# Editing a nanobody against PepQ

The target was the proline dipeptidase PepQ from Mycoplasmoidales, or possibly one domain of it. The site was a mostly helical surface bordered by a strand near the N-terminus.

Target sequence: MQLYEIKKSKFYSKVFEINSKAQVSKIIEDLKKQHKKASHICSAFVFRDDQGFLNSGYSDDKEPKGSAGLPLWNLISKHNLSNVLIVSIRYFGGVKLGKGPLMRAYLNSGKIALEAYLNN

Starting nanobody: QVQLQESGGGLVQAGGSLRLSCKASGITFSDVVMTWYRQAPGKERELVALIIDEDTTYTVDSVKGRFTISRDNVQNTVYLEMNNLKPEDTAVYYCNAKKFLSLDGYWGQGTQVTVSS

Predicted complex (target, then binder):
Amino acid sequence: MQLYEIKKSKFYSKVFEINSKAQVSKIIEDLKKQHKKASHICSAFVFRDDQGFLNSGYSDDKEPKGSAGLPLWNLISKHNLSNVLIVSIRYFGGVKLGKGPLMRAYLNSGKIALEAYLNN
Amino acid sequence: QVQLQESGGGLVQAGGSLRLSCKASGITFSDVVMTWYRQAPGKERELVALIIDEDTTYTVDSVKGRFTISRDNVQNTVYLEMNNLKPEDTAVYYCNAKKFLSLDGYWGQGTQVTVSS
């Protein structure tokens, strides 16, 4: 996983290749088991199923509404990505971020993961 | 025409420090992802660090805490500050400039870093 750090909060991110909702659910379930002490496990995804239909979604996982999953989804949407799940896992560092800075932190965490995924 | 020019390489003893620079011309520097790669003899080119903006950086685990990437958008320059250098850091270091999520980009000529024990 890729680490982005700001104001003592640590954001671990990774991109997964997926083609079904079952894969998304399995990956998130496994990450919850691996990261039991994480404050939030946030995500966004898109894929085309076997019938060619576009499926997408995001999760803020107890972060303020639209502060985590939505920035990750906007990253997917703006760059026309396909068949990916972006996950960003936050360990709270004791310094509270406002909503704007928090949205930017998740966005930057997602950008790092995408760069590592596509250009490694 | 895009040009990237690396400098700051050389021979240094283990535990020493070097600062690499990569000056870019012919591009809108603030719109690009700047990356340092290295290639040791007999090995494939590997990612070392990248910077998307002043606050968004990534450094691989093998150099984390020792190397720091930064950029100066006024001078169109990206830096790699290398501390506590080890013989395994010996490589040619390349800078790369590309748009976010692009596989295409521009490469510098490389600068040799040699760390002696």

All structures, and all verdicts on whether an edit helped binding, were computed rather than measured. Residues are numbered sequentially along each chain, not by an antibody scheme.

In the starting model, the binder's CDR3 placed F100 against target L75, H79, K111, L114 and E115, and L101 against target H79, L114 and L118. Target E115 also formed a salt bridge with binder K98, hydrogen-bonded to the L101 backbone and touched V33 in CDR1. From CDR2, I52, T56 and Y58 covered target Q2, N108, K111 and I112. Each step was built on and compared with the reference, meaning the best design so far.

Step 1. F100→W reduced predicted binding. The phenylalanine had nestled among five target side chains, whereas the tryptophan variant could not be placed reliably. The larger indole may not have fitted that space, and the starting design remained the reference.

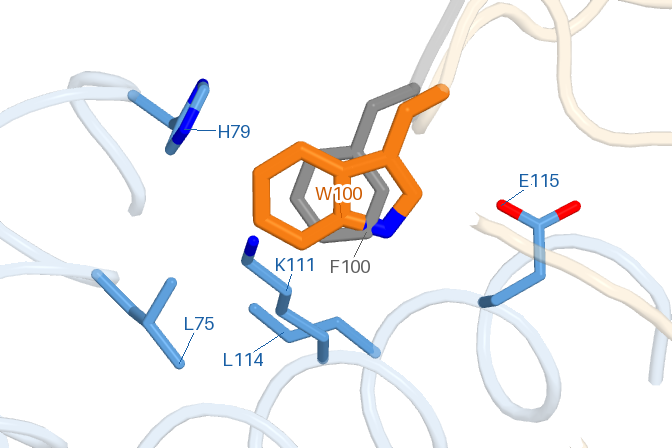
F100→W near target L75, H79, K111, L114 and E115, with the old side chain gray, the new one orange and target residues blue. Each close-up shows one of several predicted models, with close polar atoms joined by dashes; the text counts only contacts that most of the models share.

Step 2. F100→Y + L101→F + S102→R ranked far lower and was dropped. These CDR3 edits added a hydroxyl and extra bulk against the target's leucines, plus a charge where serine had grazed target N119. Disturbed nonpolar packing was plausible, but no dependable model emerged to show it.

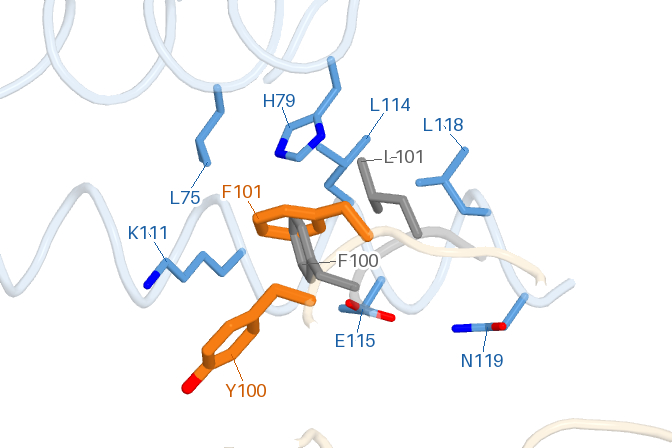
F100→Y and L101→F beside target L75, H79, L114 and L118.

Step 3. D53→Q + T56→M, both in CDR2, improved predicted binding and became the reference. Methionine gave up threonine's hydrogen bond to target N108, but still lay against N108 and I112 and now reached Y4. Position 53 lost a marginal contact with target N108. Elsewhere, binder L47 and L50 met target N119, L50 also met E115, and binder Y58 lost its hydrogen bond to target Q2. Broader packing probably outweighed the lost bonds, though neither edit was tested alone.

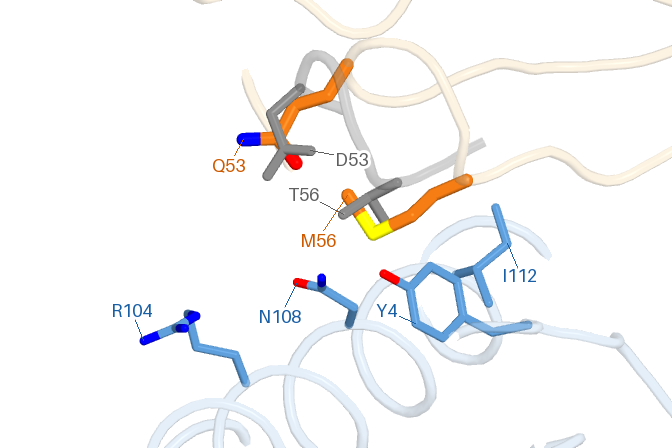
D53→Q and T56→M with target Y4, R104, N108 and I112.

Step 4. Y58→D + K99→R + L101→F underperformed badly in silico and was discarded. The tyrosine had touched target Q2, I112 and A116 and hydrogen-bonded to N120, while K99 only brushed target E115. The variant's placement was uncertain. L101→F, shared with step 2, was a suspect because a ring might crowd the leucine's niche.

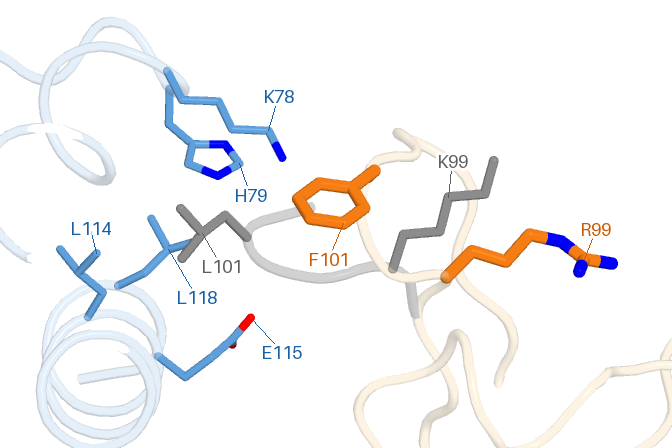
K99→R and L101→F, overlaid on the earlier pose, near target H79, L114, E115 and L118.

Step 5. K98→F + K99→V + S102→R was expected to reduce affinity sharply and was not kept. Of these CDR3 residues, only K98 had held a firm contact, its salt bridge to target E115. Phenylalanine cannot pair with a carboxylate, which offered a likely explanation, although the new contacts could not be resolved.

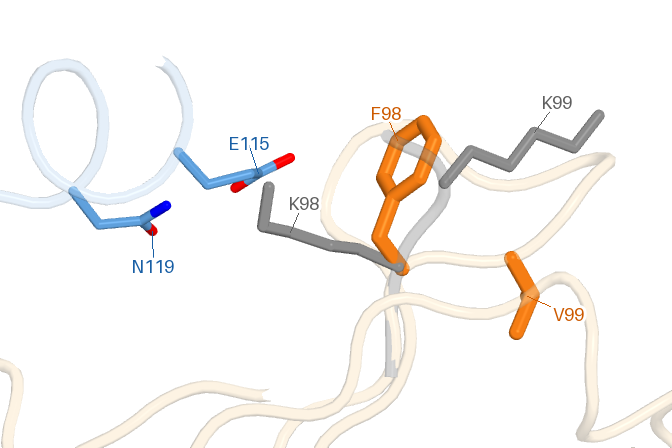
K98→F and K99→V, overlaid on the earlier pose, beside target E115 and N119.

Step 6. With L50→M, predicted binding fell steeply, so leucine stayed. This CDR2 residue had rested on target E115 and N119, and methionine gave no trustworthy complex. Both side chains are hydrophobic, which suggested that leucine's compact, branched shape mattered.

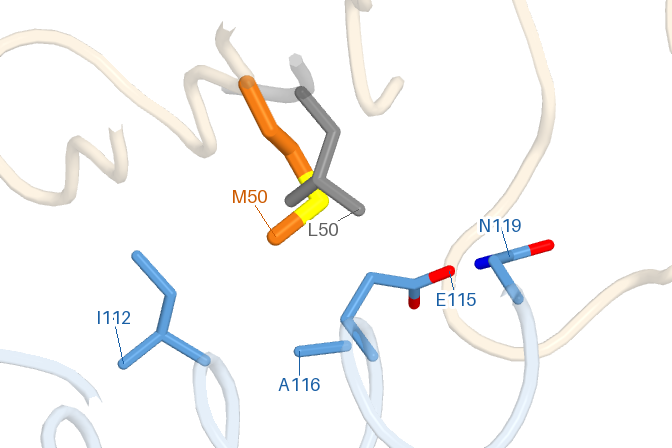
L50→M facing target I112, E115, A116 and N119.

Step 7. L50→A + D55→K + K98→F ranked far below the reference and was set aside. It shortened the leucine, reversed a CDR2 charge beside target Y4 and removed the salt-bridge partner of target E115. No clear binding geometry emerged, and any of the three edits could have contributed.

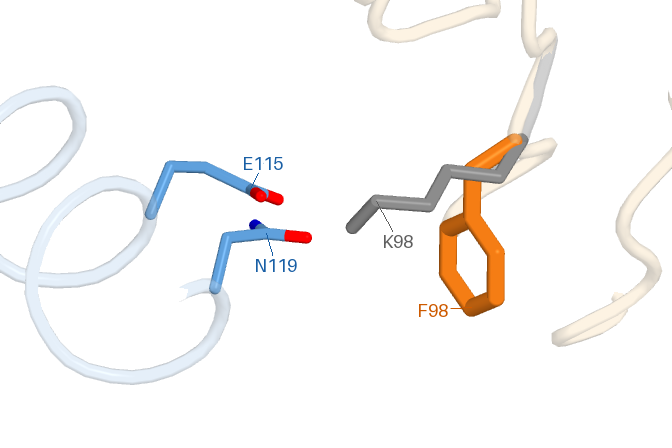
K98→F, superimposed on the earlier pose, with target E115 and N119.

Step 8. L50→Q greatly reduced predicted binding and was rejected. An amide could in principle hydrogen-bond to target E115 or N119, but the variant found no convincing position. As in step 6, the site seemed to favor leucine's shape, despite its polar neighbors.

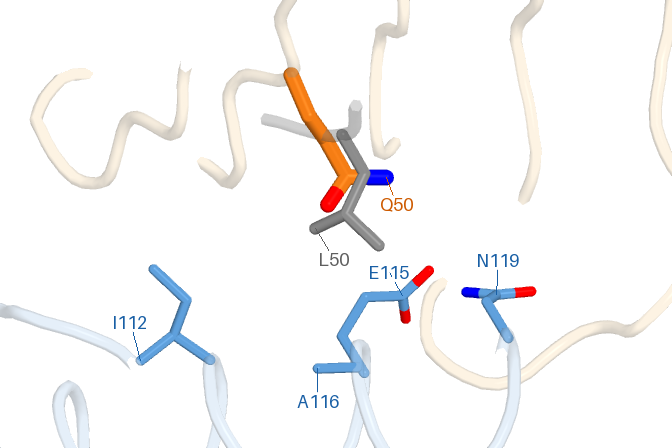
L50→Q next to target I112, E115, A116 and N119.

Step 9. F100→K underperformed by a wide margin in silico, leaving the reference in place. The ring had lain against target L75, H79, K111 and E115, while lysine's contacts could not be established. A flexible cation probably replaced that flat surface poorly, and target K111 may have repelled it.

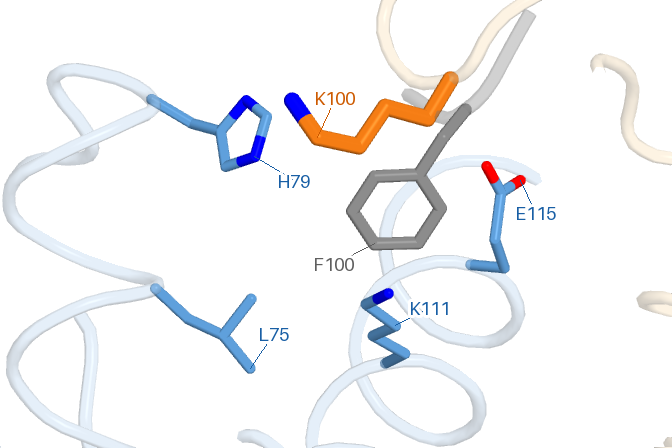
F100→K, laid onto the earlier pose, among target L75, H79, K111 and E115.

Step 10. T35→L greatly improved predicted binding and was carried forward. Threonine at this CDR1 position had made no lasting target contact. Leucine reached target N119, while binder L50 lost its own contact with that residue. This single edit earned the credit, probably because the longer nonpolar side chain filled a gap.

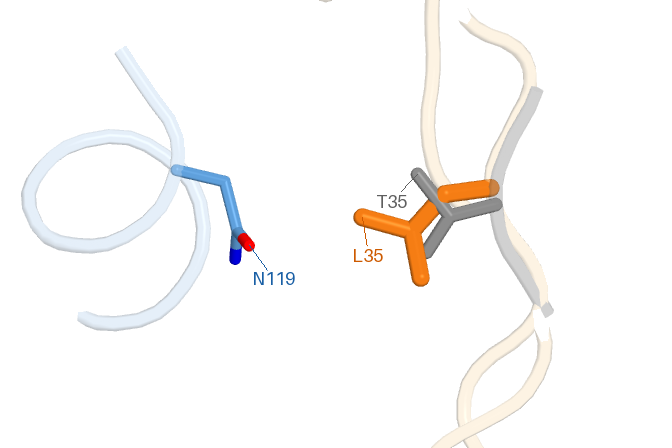
T35→L beside target N119.

Step 11. L35→S + F100→E + L101→Y ranked far lower and was abandoned. Serine was probably too short to reach target N119, glutamate brought a like charge toward target E115, and tyrosine added bulk near target L114 and L118. Without a reliable model, these remained untested explanations.

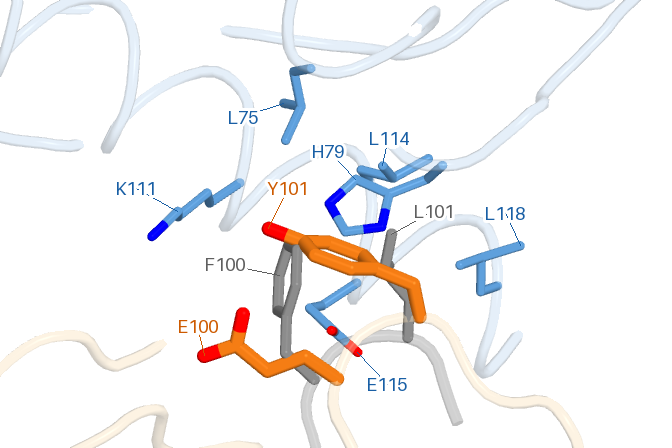
F100→E and L101→Y with target L75, H79, L114, E115 and L118.

Step 12. For T57→M + F100→N, expected affinity was much reduced, and neither edit was kept. T57 in CDR2 had only skimmed target L3 and I112, so replacing the well-packed ring with a small amide was the likelier cause. The new interface was too uncertain to confirm this.

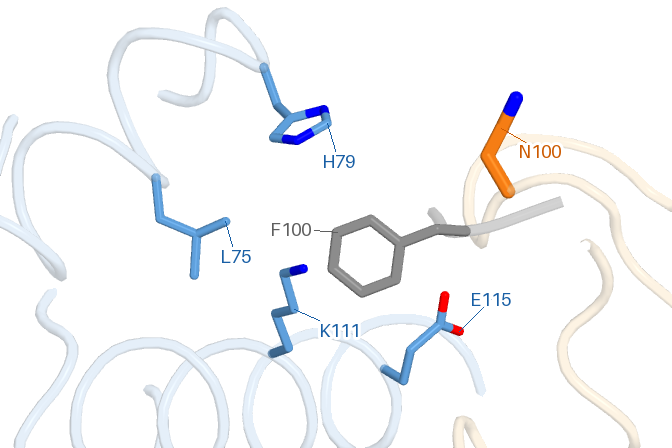
F100→N, overlaid on the earlier pose, near target L75, H79, K111 and E115.

Step 13. M56→L + L101→K fell far short of the reference in silico and was dropped. Methionine had spanned target Y4, N108, K111 and I112. Leucine may have lacked that reach, while lysine brought charge to the nonpolar patch at target L114 and L118. Neither could be positioned with confidence.

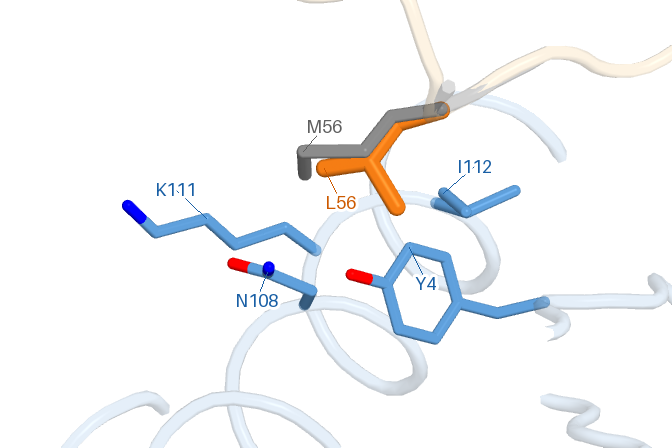
M56→L, superimposed on the earlier pose, beside target Y4, N108, K111 and I112.

Step 14. Y58→F + K98→M + F100→Y strongly reduced predicted binding and was discarded. The edits roughly preserved shape, but removed the hydroxyl bonded to target N120 and the charge paired with target E115, and added a hydroxyl near target L75. Polar groups therefore seemed to matter, although the complex was too poorly defined to say which.

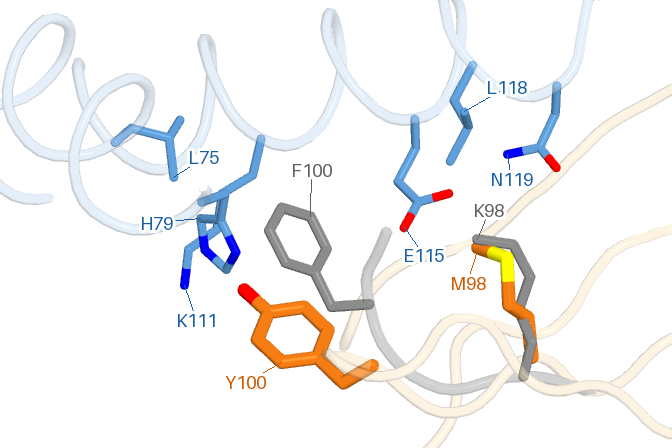
K98→M and F100→Y, laid onto the earlier pose, with target L75, H79, E115 and N119.

Step 15. L103→R left predicted binding essentially unchanged, and the reference stood. This CDR3 leucine had made only glancing contact with target L118, and arginine found no regular partner. The position probably tolerated charge because it lay at the rim.

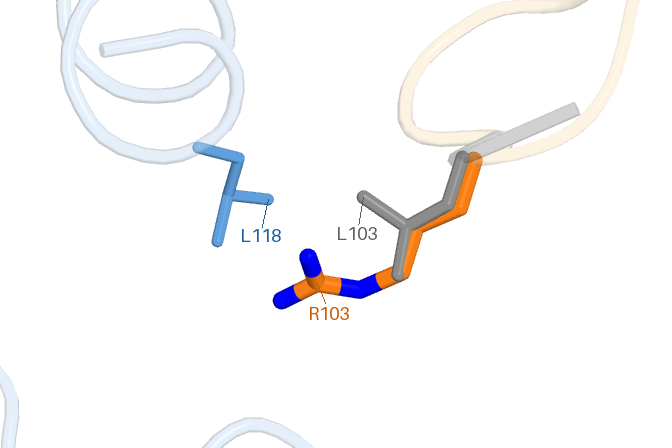
L103→R near target L118.

Step 16. V32→Y + Y58→D + D104→V outperformed the reference in silico and replaced it. Aspartate kept contact with target Q2 but lost A116 and the hydrogen bond to N120, while binder L50 picked up A116. Positions 32 in CDR1 and 104 in CDR3 had no persistent target contact before or after. The contacts did not readily explain the gain, but tolerance of D58 here suggested that the other edits caused the loss in step 4.

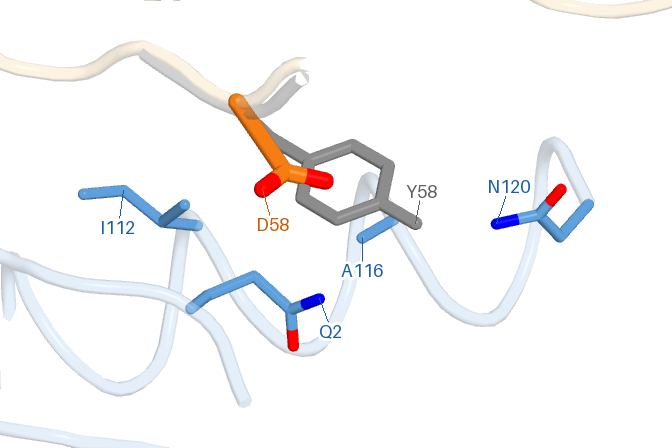
Y58→D with target Q2, I112, A116 and N120.

Step 17. M56→V + D58→Y ranked lower and was not adopted. Tyrosine recovered target A116 and the hydrogen bond to N120, while binder L50 lost A116. Valine retained target N108 and I112 but no longer reached Y4 or K111. That shorter reach may have been costly, though the return to tyrosine could also have contributed.

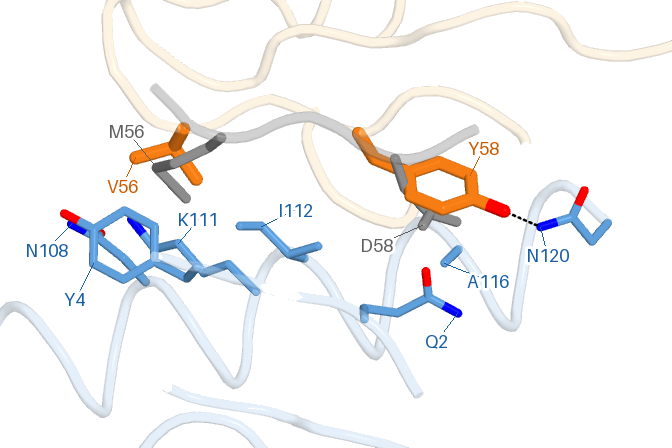
M56→V and D58→Y among target Q2, Y4, N108, K111, I112, A116 and N120.

The best design overall came from step 16 and carried V32→Y + T35→L + D53→Q + T56→M + Y58→D + D104→V. It ranked far higher than the start. Its confidently modelled interface also included hydrogen bonds from binder Y37 and K98 to target N119, and from binder D55 to target Y4.

Final nanobody: QVQLQESGGGLVQAGGSLRLSCKASGITFSDYVMLWYRQAPGKERELVALIIQEDMTDTVDSVKGRFTISRDNVQNTVYLEMNNLKPEDTAVYYCNAKKFLSLVGYWGQGTQVTVSS

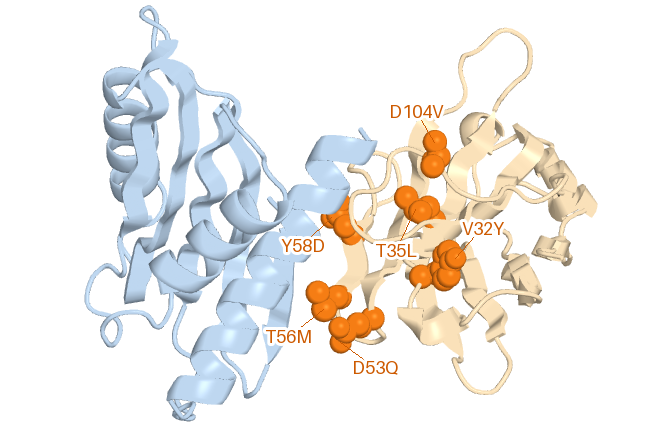
The whole final complex, with the target pale blue, the binder pale orange and side chains that differ from the start as orange spheres.

The predictions favored a binder that surrounded target E115 and N119 with close packing and a few polar partners. That meant leucines at binder positions 35 and 50, both supported by single edits, and lysine at 98 for the salt bridge. On the neighboring patch of target L75, H79, L114 and L118, they favored phenylalanine at 100 and leucine at 101. Toward target Y4 and I112, a long nonpolar methionine suited position 56. The evidence for 56, 98 and 101 came only from combined edits and was less certain.

Binder positions 58 and 103 appeared more forgiving. The edits to avoid, by these predictions, were those that replaced L50, enlarged F100 or L101 or made them polar, or removed the charge of K98.